Fitting a minibinder to macrocin O-methyltransferase

A surface that mixes charged and oily side chains asks two things of a binder. Nonpolar groups must be covered closely enough to exclude water, while any charge that loses its water needs a partner in return. This site on bacterial macrocin O-methyltransferase poses both problems, with basic, acidic and aromatic residues spread over its helices and loops.

The target sequence is: MMKLNIFLNQYWALMKKIISKIFRKLGYEIKRIKNNTDIVFHNDYNHKIGYEFESEANEAIKIVRKNTMLPYTNLVTLYEQVLYCEKNKIEGDFVECGVWKGGAVGLMALANLKHGSNRRLLHRFDAFEEIHAPNEKIDGETAINEIKQILGKNALTKGELKPLKGIYDRFGGPSDINDCKDLIEKKINFPTELIKYHKGWFQETVPEKSKNINKIAILRLDGDWYESTKVCIENLYDKVVPGGFIIFDDYGLYEGCKKAVDEFFDSRGESYYLHYSSWACRYIKK

The starting minibinder, 83 residues long, is: DDDDDDLFDDDDLDEIDIKDYPDENGNPVLLIIFRVDGGKLDPIKFPGPKPKVNLKDFELNKIEIEPFRGKDYKLISLKKKEK

A model of the two together, with the target as the first chain:
Amino acid sequence: MMKLNIFLNQYWALMKKIISKIFRKLGYEIKRIKNNTDIVFHNDYNHKIGYEFESEANEAIKIVRKNTMLPYTNLVTLYEQVLYCEKNKIEGDFVECGVWKGGAVGLMALANLKHGSNRRLLHRFDAFEEIHAPNEKIDGETAINEIKQILGKNALTKGELKPLKGIYDRFGGPSDINDCKDLIEKKINFPTELIKYHKGWFQETVPEKSKNINKIAILRLDGDWYESTKVCIENLYDKVVPGGFIIFDDYGLYEGCKKAVDEFFDSRGESYYLHYSSWACRYIKK
Amino acid sequence: DDDDDDLFDDDDLDEIDIKDYPDENGNPVLLIIFRVDGGKLDPIKFPGPKPKVNLKDFELNKIEIEPFRGKDYKLISLKKKEK
């Protein structure tokens, strides 16, 4: 016991040097923040001037960070979109299609709790499994190549409504309803009667469950593929109220997502200015 | 370049998660993964229990960048020291 502890201390000192050297080779600096928070790396370019609710948004983002794949800029933008809706009394629910572990909806809940005059219904559409197969005939090469690179040449690519097992193994695991509940209901303590989990594939849940959604203030579409995006936008877009937001998380990344959005607006003879949020994310304010 | 002291103590490493990820031949490999986000490294948490391993038995294998859903991930793998 005592000799093992001495060896572990010497070994741990060596591992700290190795880890620091690895991080230095990656071009990052590791430093401790005085208020006993975890290691924080900053992109100073994005924060040179600051913004009105930066400190508040950063605290909210820390709470949800492990429950979302969204980059910082999209989380800040989302937080500010909720603030806009609360200040301007934009009516409607918050709806997310493709939630993973619930971080984006959790961020919206935190902003609503702090600034909202009224609580809002939170609608969460997800299979709570790995994403289903893309369709090689319509979803384009970006999706197909990514799936095959991760899962191999025999990956499902014909649009099968089956979870792509293993695709998230190195990226934090699949969508998980218990992680969502732990964040929203326990950590954030949002009223549970206002949280609606619509478990299942979008093709099977959105047409039916959308009938019970009257007004939407913020609609987040994060389903990646053509058919997933199409079924969500066709059933939910017109429920977004004037002054509300529609966020297309994958528009700039997956050709199928872009195609579904472009076809929807073209078929209506409509042209909207798609606001840039990140590399892939676009949004409109209706 | 191991003349620099560590910038953090043992408690700072509690935020880094390690996954037991054996190679195709079943040889022990450990992964540490970070999502790259605007100059930040966000450590990835893995589901399940942490591996019960002696890190002294492992050495750096490789550092890779792997894109997933339009975002870069930095993968640090450790392999078991031979003989």
């Amino acid at each position: 016991m005592m000799k093992l502890n001495i060896f572990l201390n010497q070994y741990w000192a060596l591992m700290k040097k190795i880890i620091s050297k690895i991080f230095r080779k990656l071009g990052y600096e590791i430093k401790r923040i005085k208020n006993n928070t975890d290691i924080v790396f900053h992109n100073d370019y994005n924060h040179k001037i600051g913004y009105e609710f930066e400190s508040e948004a950063n605290e909210a983002i820390k709470i949800v960070r492990k429950n979302t794949m969204l980059p910082y800029t999209n989380l800040v933008t989302l937080y500010e979109q909720v603030l806009y809706c609360e200040k301007n009394k934009i009516e409607g629910d918050f709806v997310e299609c493709g939630v993973w572990k619930g971080g984006a909806v959790g961020l919206m809940a935190l902003a609503n709790l702090k600034h909202g005059s009224n609580r809002r219904l939170l609608h969460r559409f997800d299979a709570f499994e790995e994403i289903h197969a893309p369709n090689e005939k319509i979803d384009g090469e970006t999706a197909i190549n990514e799936i095959k690179q991760i899962l191999g040449k025999n990956a499902l690519t014909k649009g099968e409504l089956k979870p792509l097992k293993g695709i998230y193994d190195r990226f934090g695991g699949p969508s998980d309803i218990n992680d969502c509940k732990d964040l929203i209901e326990k950590k954030i303590n949002f009223p549970t009667e206002l949280i609606k989990y619509h478990k299942g594939w979008f093709q099977e849940t959105v047409p039916e469950k959308s009938k019970n959604i009257n007004k939407i203030a913020i609609l987040r579409l994060d389903g990646d593929w053509y058919e997933s995006t199409k079924v969500c936008i066709e059933n939910l877009y017109d429920k977004v109220v004037p002054g509300g937001f529609i966020i297309f998380d994958d528009y700039g990344l997956y050709e199928g997502c872009k195609k579904a959005v472009d076809e929807f607006f073209d078929s209506r003879g409509e042209s909207y200015y798609l606001h840039y949020s990140s590399w892939a994310c676009r949004y409109i304010k209706k | 370049d191991d003349d620099d002291d560590d910038l953090f103590d043992d408690d700072d490493l509690d935020e880094i998660d390690i996954k037991d990820y054996p190679d195709e031949n079943g040889n022990p490999v450990l992964l540490i993964i970070f999502r790259v986000d605007g100059g930040k490294l966000d450590p990835i948490k893995f589901p399940g229990p942490k591996p019960k391993v002696n890190l002294k038995d492992f050495e750096l294998n490789k550092i890779e960048i792997e894109p997933f859903r339009g975002k870069d991930y930095k993968l640090i793998s450790l392999k078991k020291k031979e003989k």

Every structure here, and every rise, fall or lack of change in affinity, is computed rather than measured. Each round compares a variant with the parent, the best design up to that point.

Round 1 tries D6K, and predicted affinity is essentially unchanged. In the binder's first helix, Asp6 only grazes target Lys17, and the lysine finds no lasting partner. The binder shifts, gaining packing against target Ile19 and Phe23 but losing the salt bridge from its Asp37 to target Arg65. These effects may cancel, and the starting design remains the parent.

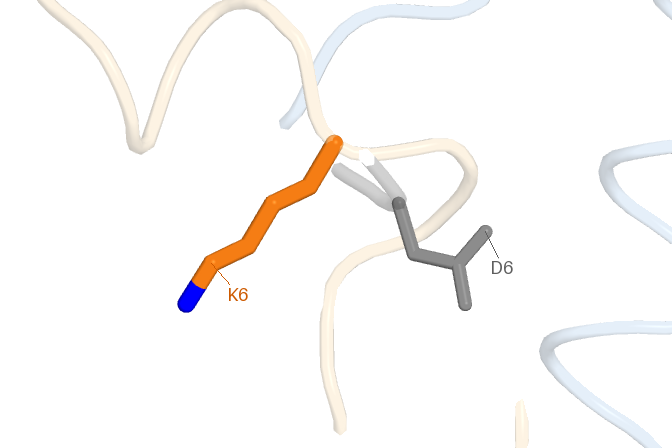
D6K, with the old binder laid onto the new pose, the old side chain gray and the new one orange; target residues, blue in close-ups, are too distant to be drawn here. The close-ups each come from a single predicted structure, whose polar contacts are dashed; the description keeps to bonds found in a majority of the models.

In round 2, D12A/K71M increases predicted affinity. Asp12, in the binder's second helix, has no stable contact, whereas alanine rests against target Lys31. In the fifth strand, methionine lies against target Pro71 as the lysine did. The pose adjusts, and binder Arg69 gains a salt bridge to target Asp249. An uncharged chain plausibly suits the proline ring better, but neither change is tested alone. Both pass into the new parent.

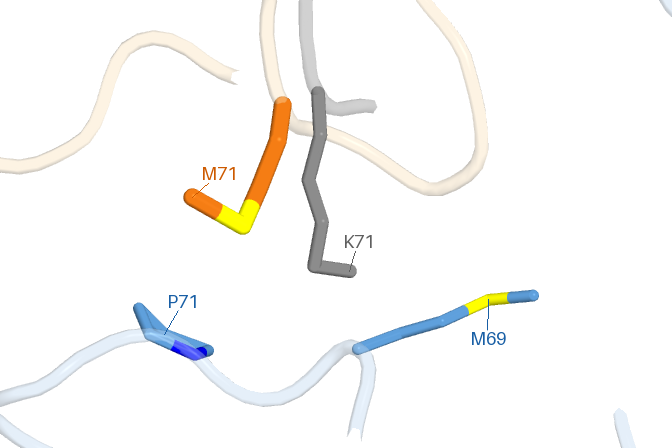
K71M beside target Met69 and Pro71.

Round 3 brings E15D/R69K, with no appreciable effect on predicted affinity. In the second helix, the shorter acid keeps its salt bridge to target Lys66 but loses target Arg32. The binder's loop residue Arg69 pairs with target Asp222, Asp224, Asp249 and Asp250. Of these, lysine retains only Asp224, while keeping the backbone hydrogen bond to target Glu146 and adding packing against target Met69. The full network seems dispensable, but the parent stays.

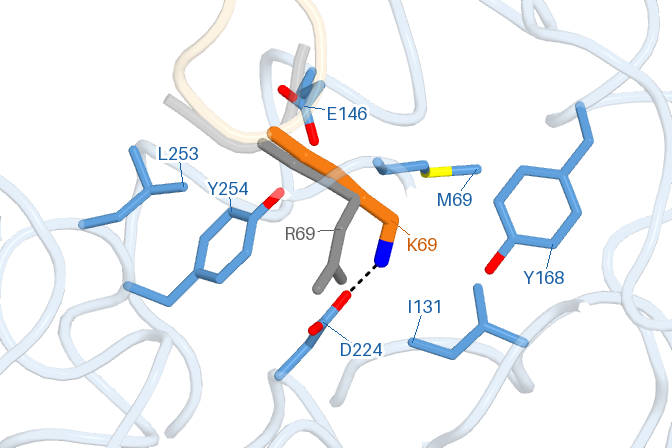
R69K among target Met69, Glu146, Asp224 and their neighbors.

With D37E in round 4, predicted affinity decreases. Either acid at this second-strand position pairs with target Arg65, touches target Pro71 and Tyr72, and hydrogen bonds to the Tyr72 backbone, so the local contacts do not explain the drop. Elsewhere, some packing is gained and binder Arg69 loses target Asp249. Perhaps the longer side chain fits only with strain. Aspartate is kept.

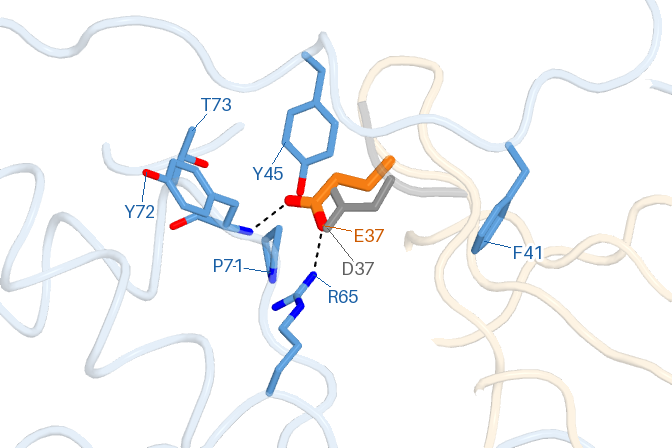
D37E with target Arg65, Pro71 and Tyr72.

Round 5 combines D37E/R69K/M71K, and predicted affinity again decreases. In the parent, these positions engage target Arg65, the aspartate cluster and Pro71. The variant cannot be placed reliably, so its contacts are unknown. The decline is consistent with repeating D37E and undoing part of round 2, though the blame cannot be divided. None of the changes is kept.

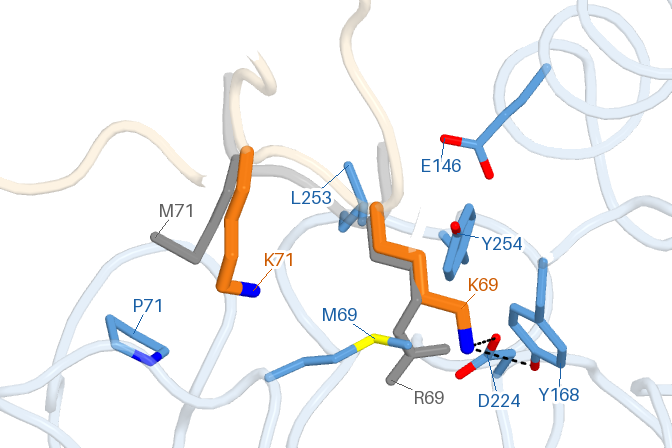
R69K and M71K near target Met69, Pro71, Glu146 and Asp224.

G70V, in round 6, decreases predicted affinity sharply. The parent's Gly70 sits in the loop between Arg69 and Met71 and makes a backbone hydrogen bond to target Trp279. With valine, no dependable pose emerges. Glycine allows backbone angles that a branched residue resists, so valine may distort the turn or crowd the target. The parent stands.

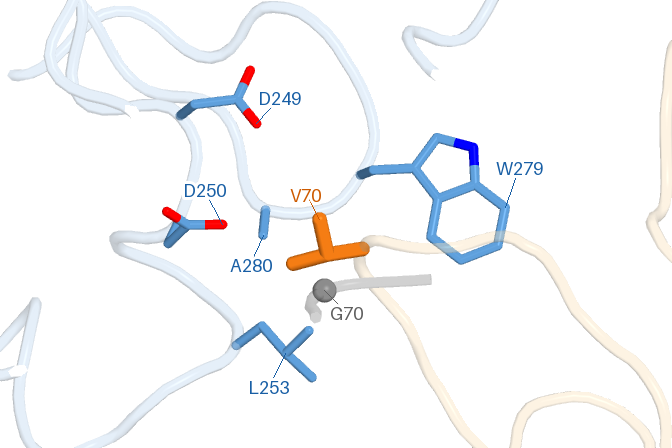
G70V near target Asp249, Asp250, Leu253 and Trp279.

Round 7 tests L7F/V53P/F68E and gives a large decrease in predicted affinity. Binder Leu7, in the first helix, and Val53, in a loop, only brush the target. Phe68, in the fourth strand, nestles among target Met69, Glu146, Ile150, Tyr168 and Phe171. Putting a charge into that largely nonpolar pocket is a likely cost, although proline could also disturb its loop and the new pose is uncertain. The variant is dropped.

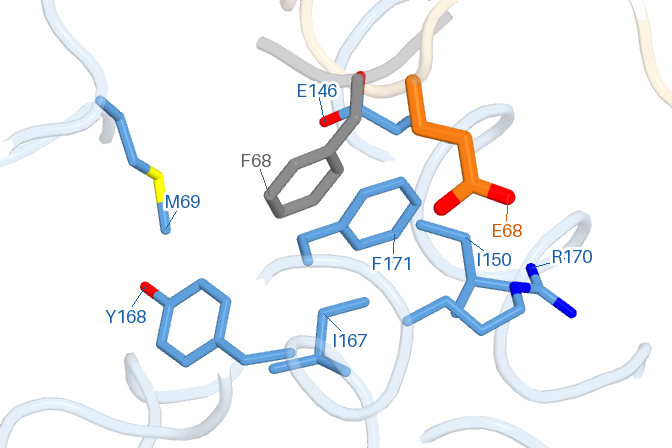
F68E, laid onto the parent's pose, among target Met69, Ile150, Tyr168 and Phe171.

For L13Y in round 8, predicted affinity holds about level. Leucine and tyrosine both lean from the second helix onto target Lys16, and binder Phe8 picks up a contact with target Ile19. The position appears to have room for a ring without benefiting from it, and leucine stays.

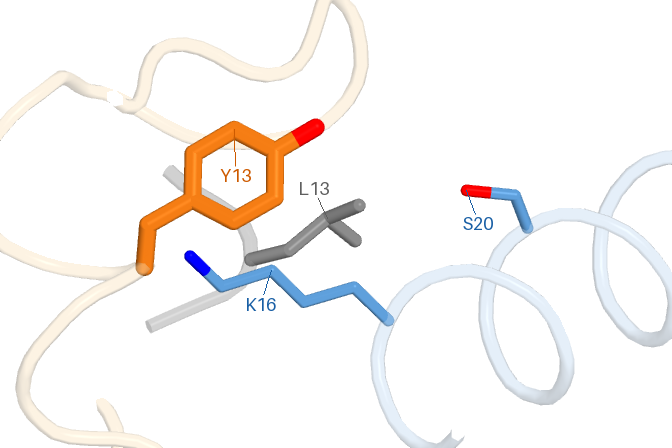
L13Y beside target Lys16 and Ser20.

Round 9 introduces G38I, and predicted affinity decreases steeply. This loop glycine has no persistent target contact, and the variant has no trustworthy pose, so contacts offer no explanation. Gly38 directly follows binder Asp37, and a bulky residue may upset the turn that positions that acid. Glycine is retained.

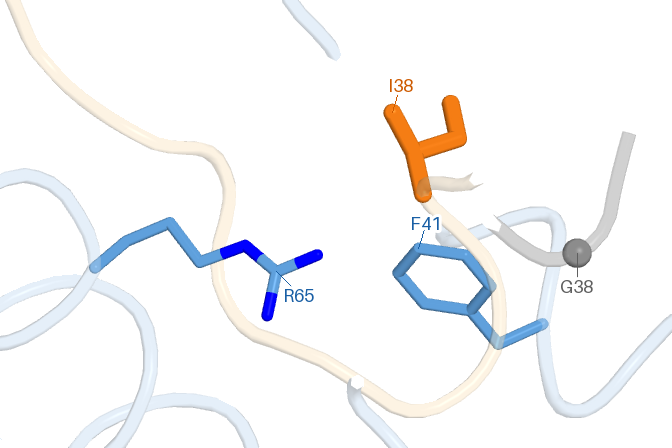
G38I, laid onto the parent's pose, near target Phe41 and Arg65.

In round 10, F8W/A12I/K45A decreases predicted affinity. The parent's loop residues Phe8 and Lys45 both meet the target, the first at Ser20, Arg24 and Ile30 and the second at Lys66, while its Ala12 touches target Lys31. The variant's placement is unresolved. Crowding by the larger side chains or loss of the lysine contact could be responsible, and the parent carries on.

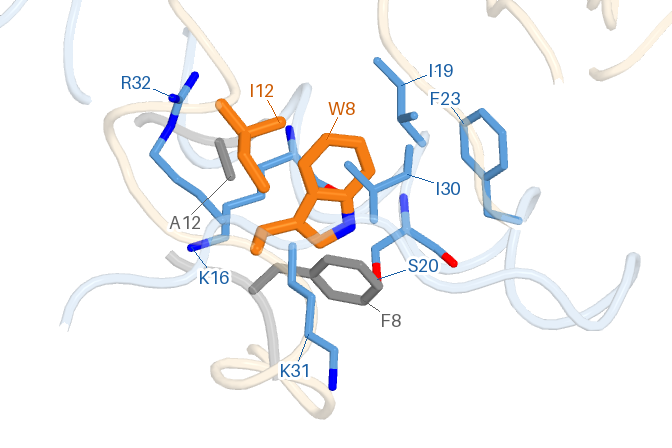
F8W and A12I with target Ser20, Phe23, Ile30 and Lys31.

Round 11 makes the single change I32R, which decreases predicted affinity. Isoleucine in the second strand sits against target Ile19, whereas arginine holds no steady contact. The binder moves and loses other interactions, including Tyr21 with target Arg170 and Ile76 with target Phe23. A charged group probably suits this oily helix face poorly, and isoleucine stays.

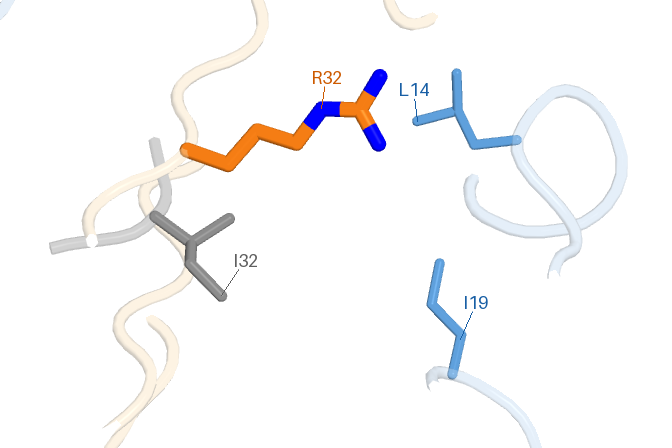
I32R near target Leu14 and Ile19.

With I44V/K50R/E66V in round 12, predicted affinity increases. Loop position 44 touches target Phe171 before and after, and neither residue at loop position 50 has a stable partner. In the fourth strand, Val66 keeps glutamate's contact with target Phe171 but gives up its salt bridge to target Arg170. The pose shifts, separating binder Arg35 from target Thr68 and binder Arg69 from target Asp249. Nonpolar cover for Phe171 may outweigh these losses, but no change is isolated. All three enter the new parent.

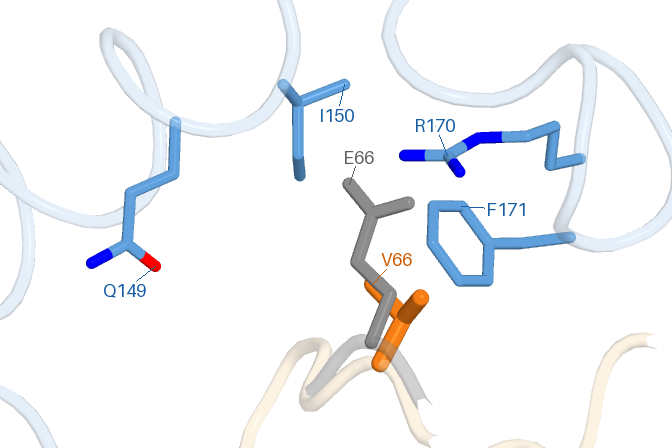
E66V with target Gln149, Ile150, Arg170 and Phe171.

K40V, in round 13, is roughly neutral for predicted affinity. The third-strand lysine skims target Tyr45, Asn46 and His47, and valine just as lightly skims target His42 and Asn43. Neither seems to contribute much, and the change is not carried forward.

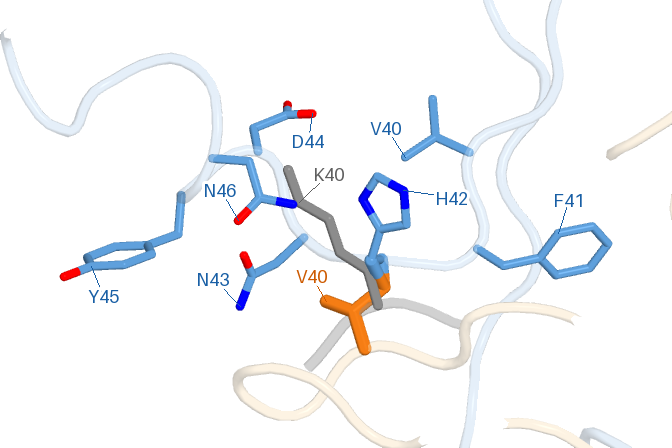
K40V alongside the target stretch from Val40 to Asn46.

Round 14 tries I33T, and predicted affinity increases greatly. Isoleucine in the second strand simply rests on target Arg170, while threonine hydrogen bonds to that residue's backbone. As the pose adjusts, binder Asp14 gains a salt bridge to target Lys16, and binder Arg35 regains its hydrogen bond to the backbone of target Thr68. Threonine keeps a branched shape suited to a strand and adds a hydroxyl, which probably explains the gain. This variant becomes the parent.

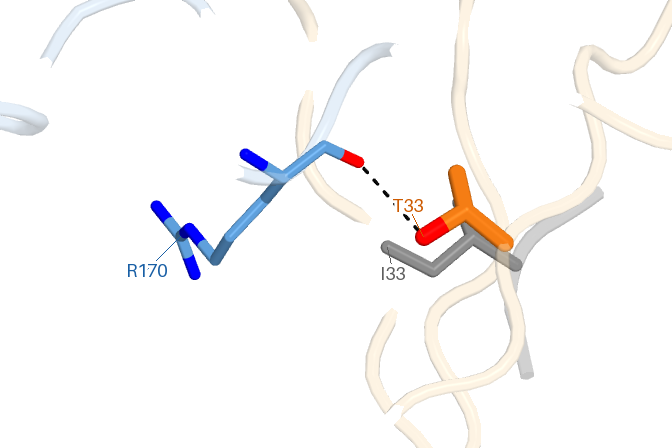
I33T beside target Arg170.

In round 15, I76E produces a large decrease in predicted affinity. The parent's Ile76, in the fifth strand, covers target Ile22 and Phe23, and the glutamate variant cannot be positioned with confidence. A carboxylate there would presumably shed water with no countercharge to compensate. Isoleucine is kept.

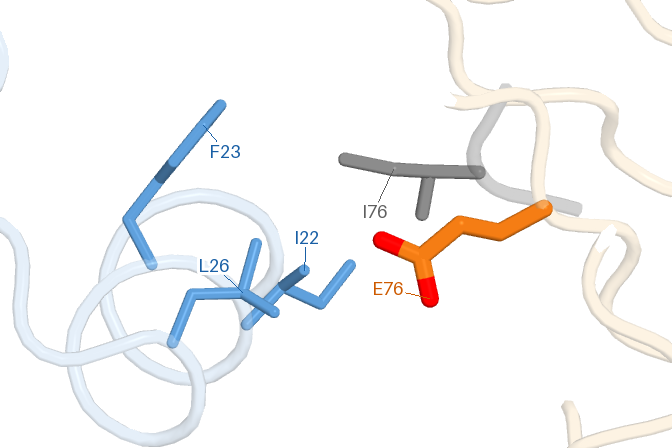
I76E, laid onto the parent's pose, with target Ile22, Phe23 and Leu26.

Round 16 combines F34Y/D37A/G38T, and predicted affinity decreases sharply. Tyrosine preserves the second strand's contact with target Phe23, but alanine loses Asp37's hold on target Arg65, Pro71 and Tyr72. Threonine loses glycine's faint touch on target Asn46. Binder Arg35 and Pro47 also lose contacts, while binder Pro67 and Arg69 gain some. Rounds 4 and 9 suggest positions 37 and 38 as the likelier causes. The parent is unchanged.

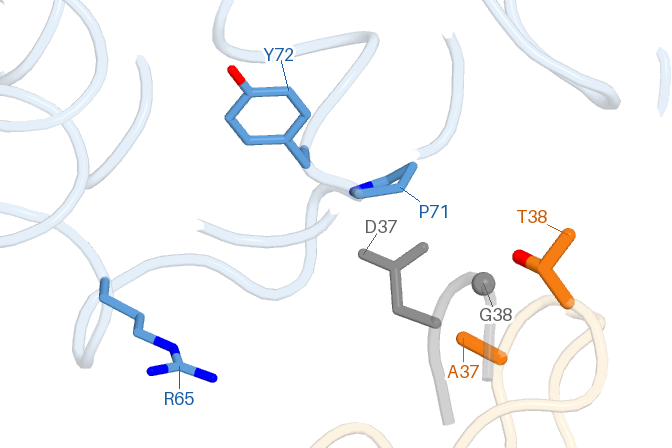
D37A and G38T near target Arg65, Pro71 and Tyr72.

With L13S/D14Y/P47Q in round 17, predicted affinity decreases greatly. In the parent's second helix, Leu13 lies against target Lys16 and Ile30, and Asp14 bonds with target Trp12 and Lys16. Its loop residue Pro47 meets target Gly173. The variant has no reliable pose, and lost packing, lost charge pairing or a looser loop could each contribute. It is set aside.

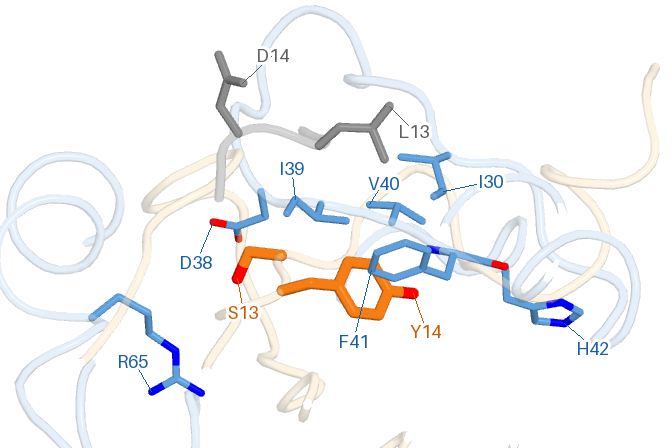
D14Y and L13S, laid onto the parent's pose, with target Ile30, Asp38, Phe41 and Arg65.

The best design overall comes from round 14 and carries D12A/T33 together with the other retained changes, in full D12A/I33T/I44V/K50R/E66V/K71M. Its predicted affinity is far higher than the starting design's, and its interface is modelled with confidence.

Its sequence is: DDDDDDLFDDDALDEIDIKDYPDENGNPVLLITFRVDGGKLDPVKFPGPRPKVNLKDFELNKIEIVPFRGMDYKLISLKKKEK

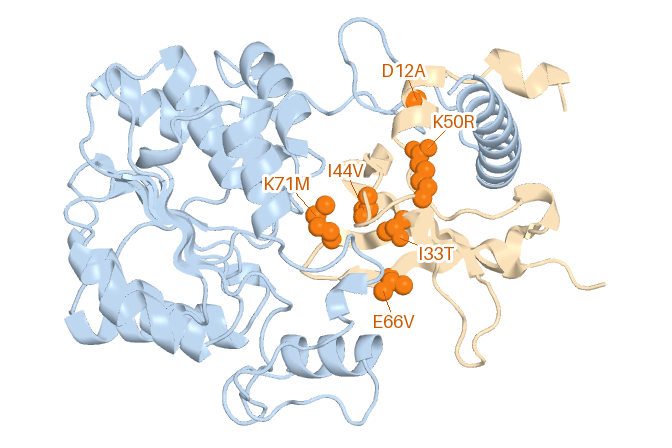
The whole final complex, with the target pale blue, the binder pale orange and the side chains that differ from the start as orange spheres.

The predictions favor a binder that meets this target's oily patches with nonpolar side chains. Binder Ile32, Phe34 and Ile76 cover the helix face formed by target Ile19, Ile22 and Phe23. Binder Val44, Val66, Phe68 and Tyr73 surround target Phe171, and binder Met71 rests on target Pro71.

Polar groups are favored where they have a well-placed partner: threonine at binder position 33 for the backbone of target Arg170, aspartate in preference to glutamate at 37 for target Arg65, and a positive side chain at 69 for the target's aspartate cluster. The predictions argue against charges at binder positions 32, 76 and probably 68, and against bulky, branched replacements for the loop glycines at 38 and 70. Lightly engaged positions such as 6 and 40 appear to leave more freedom.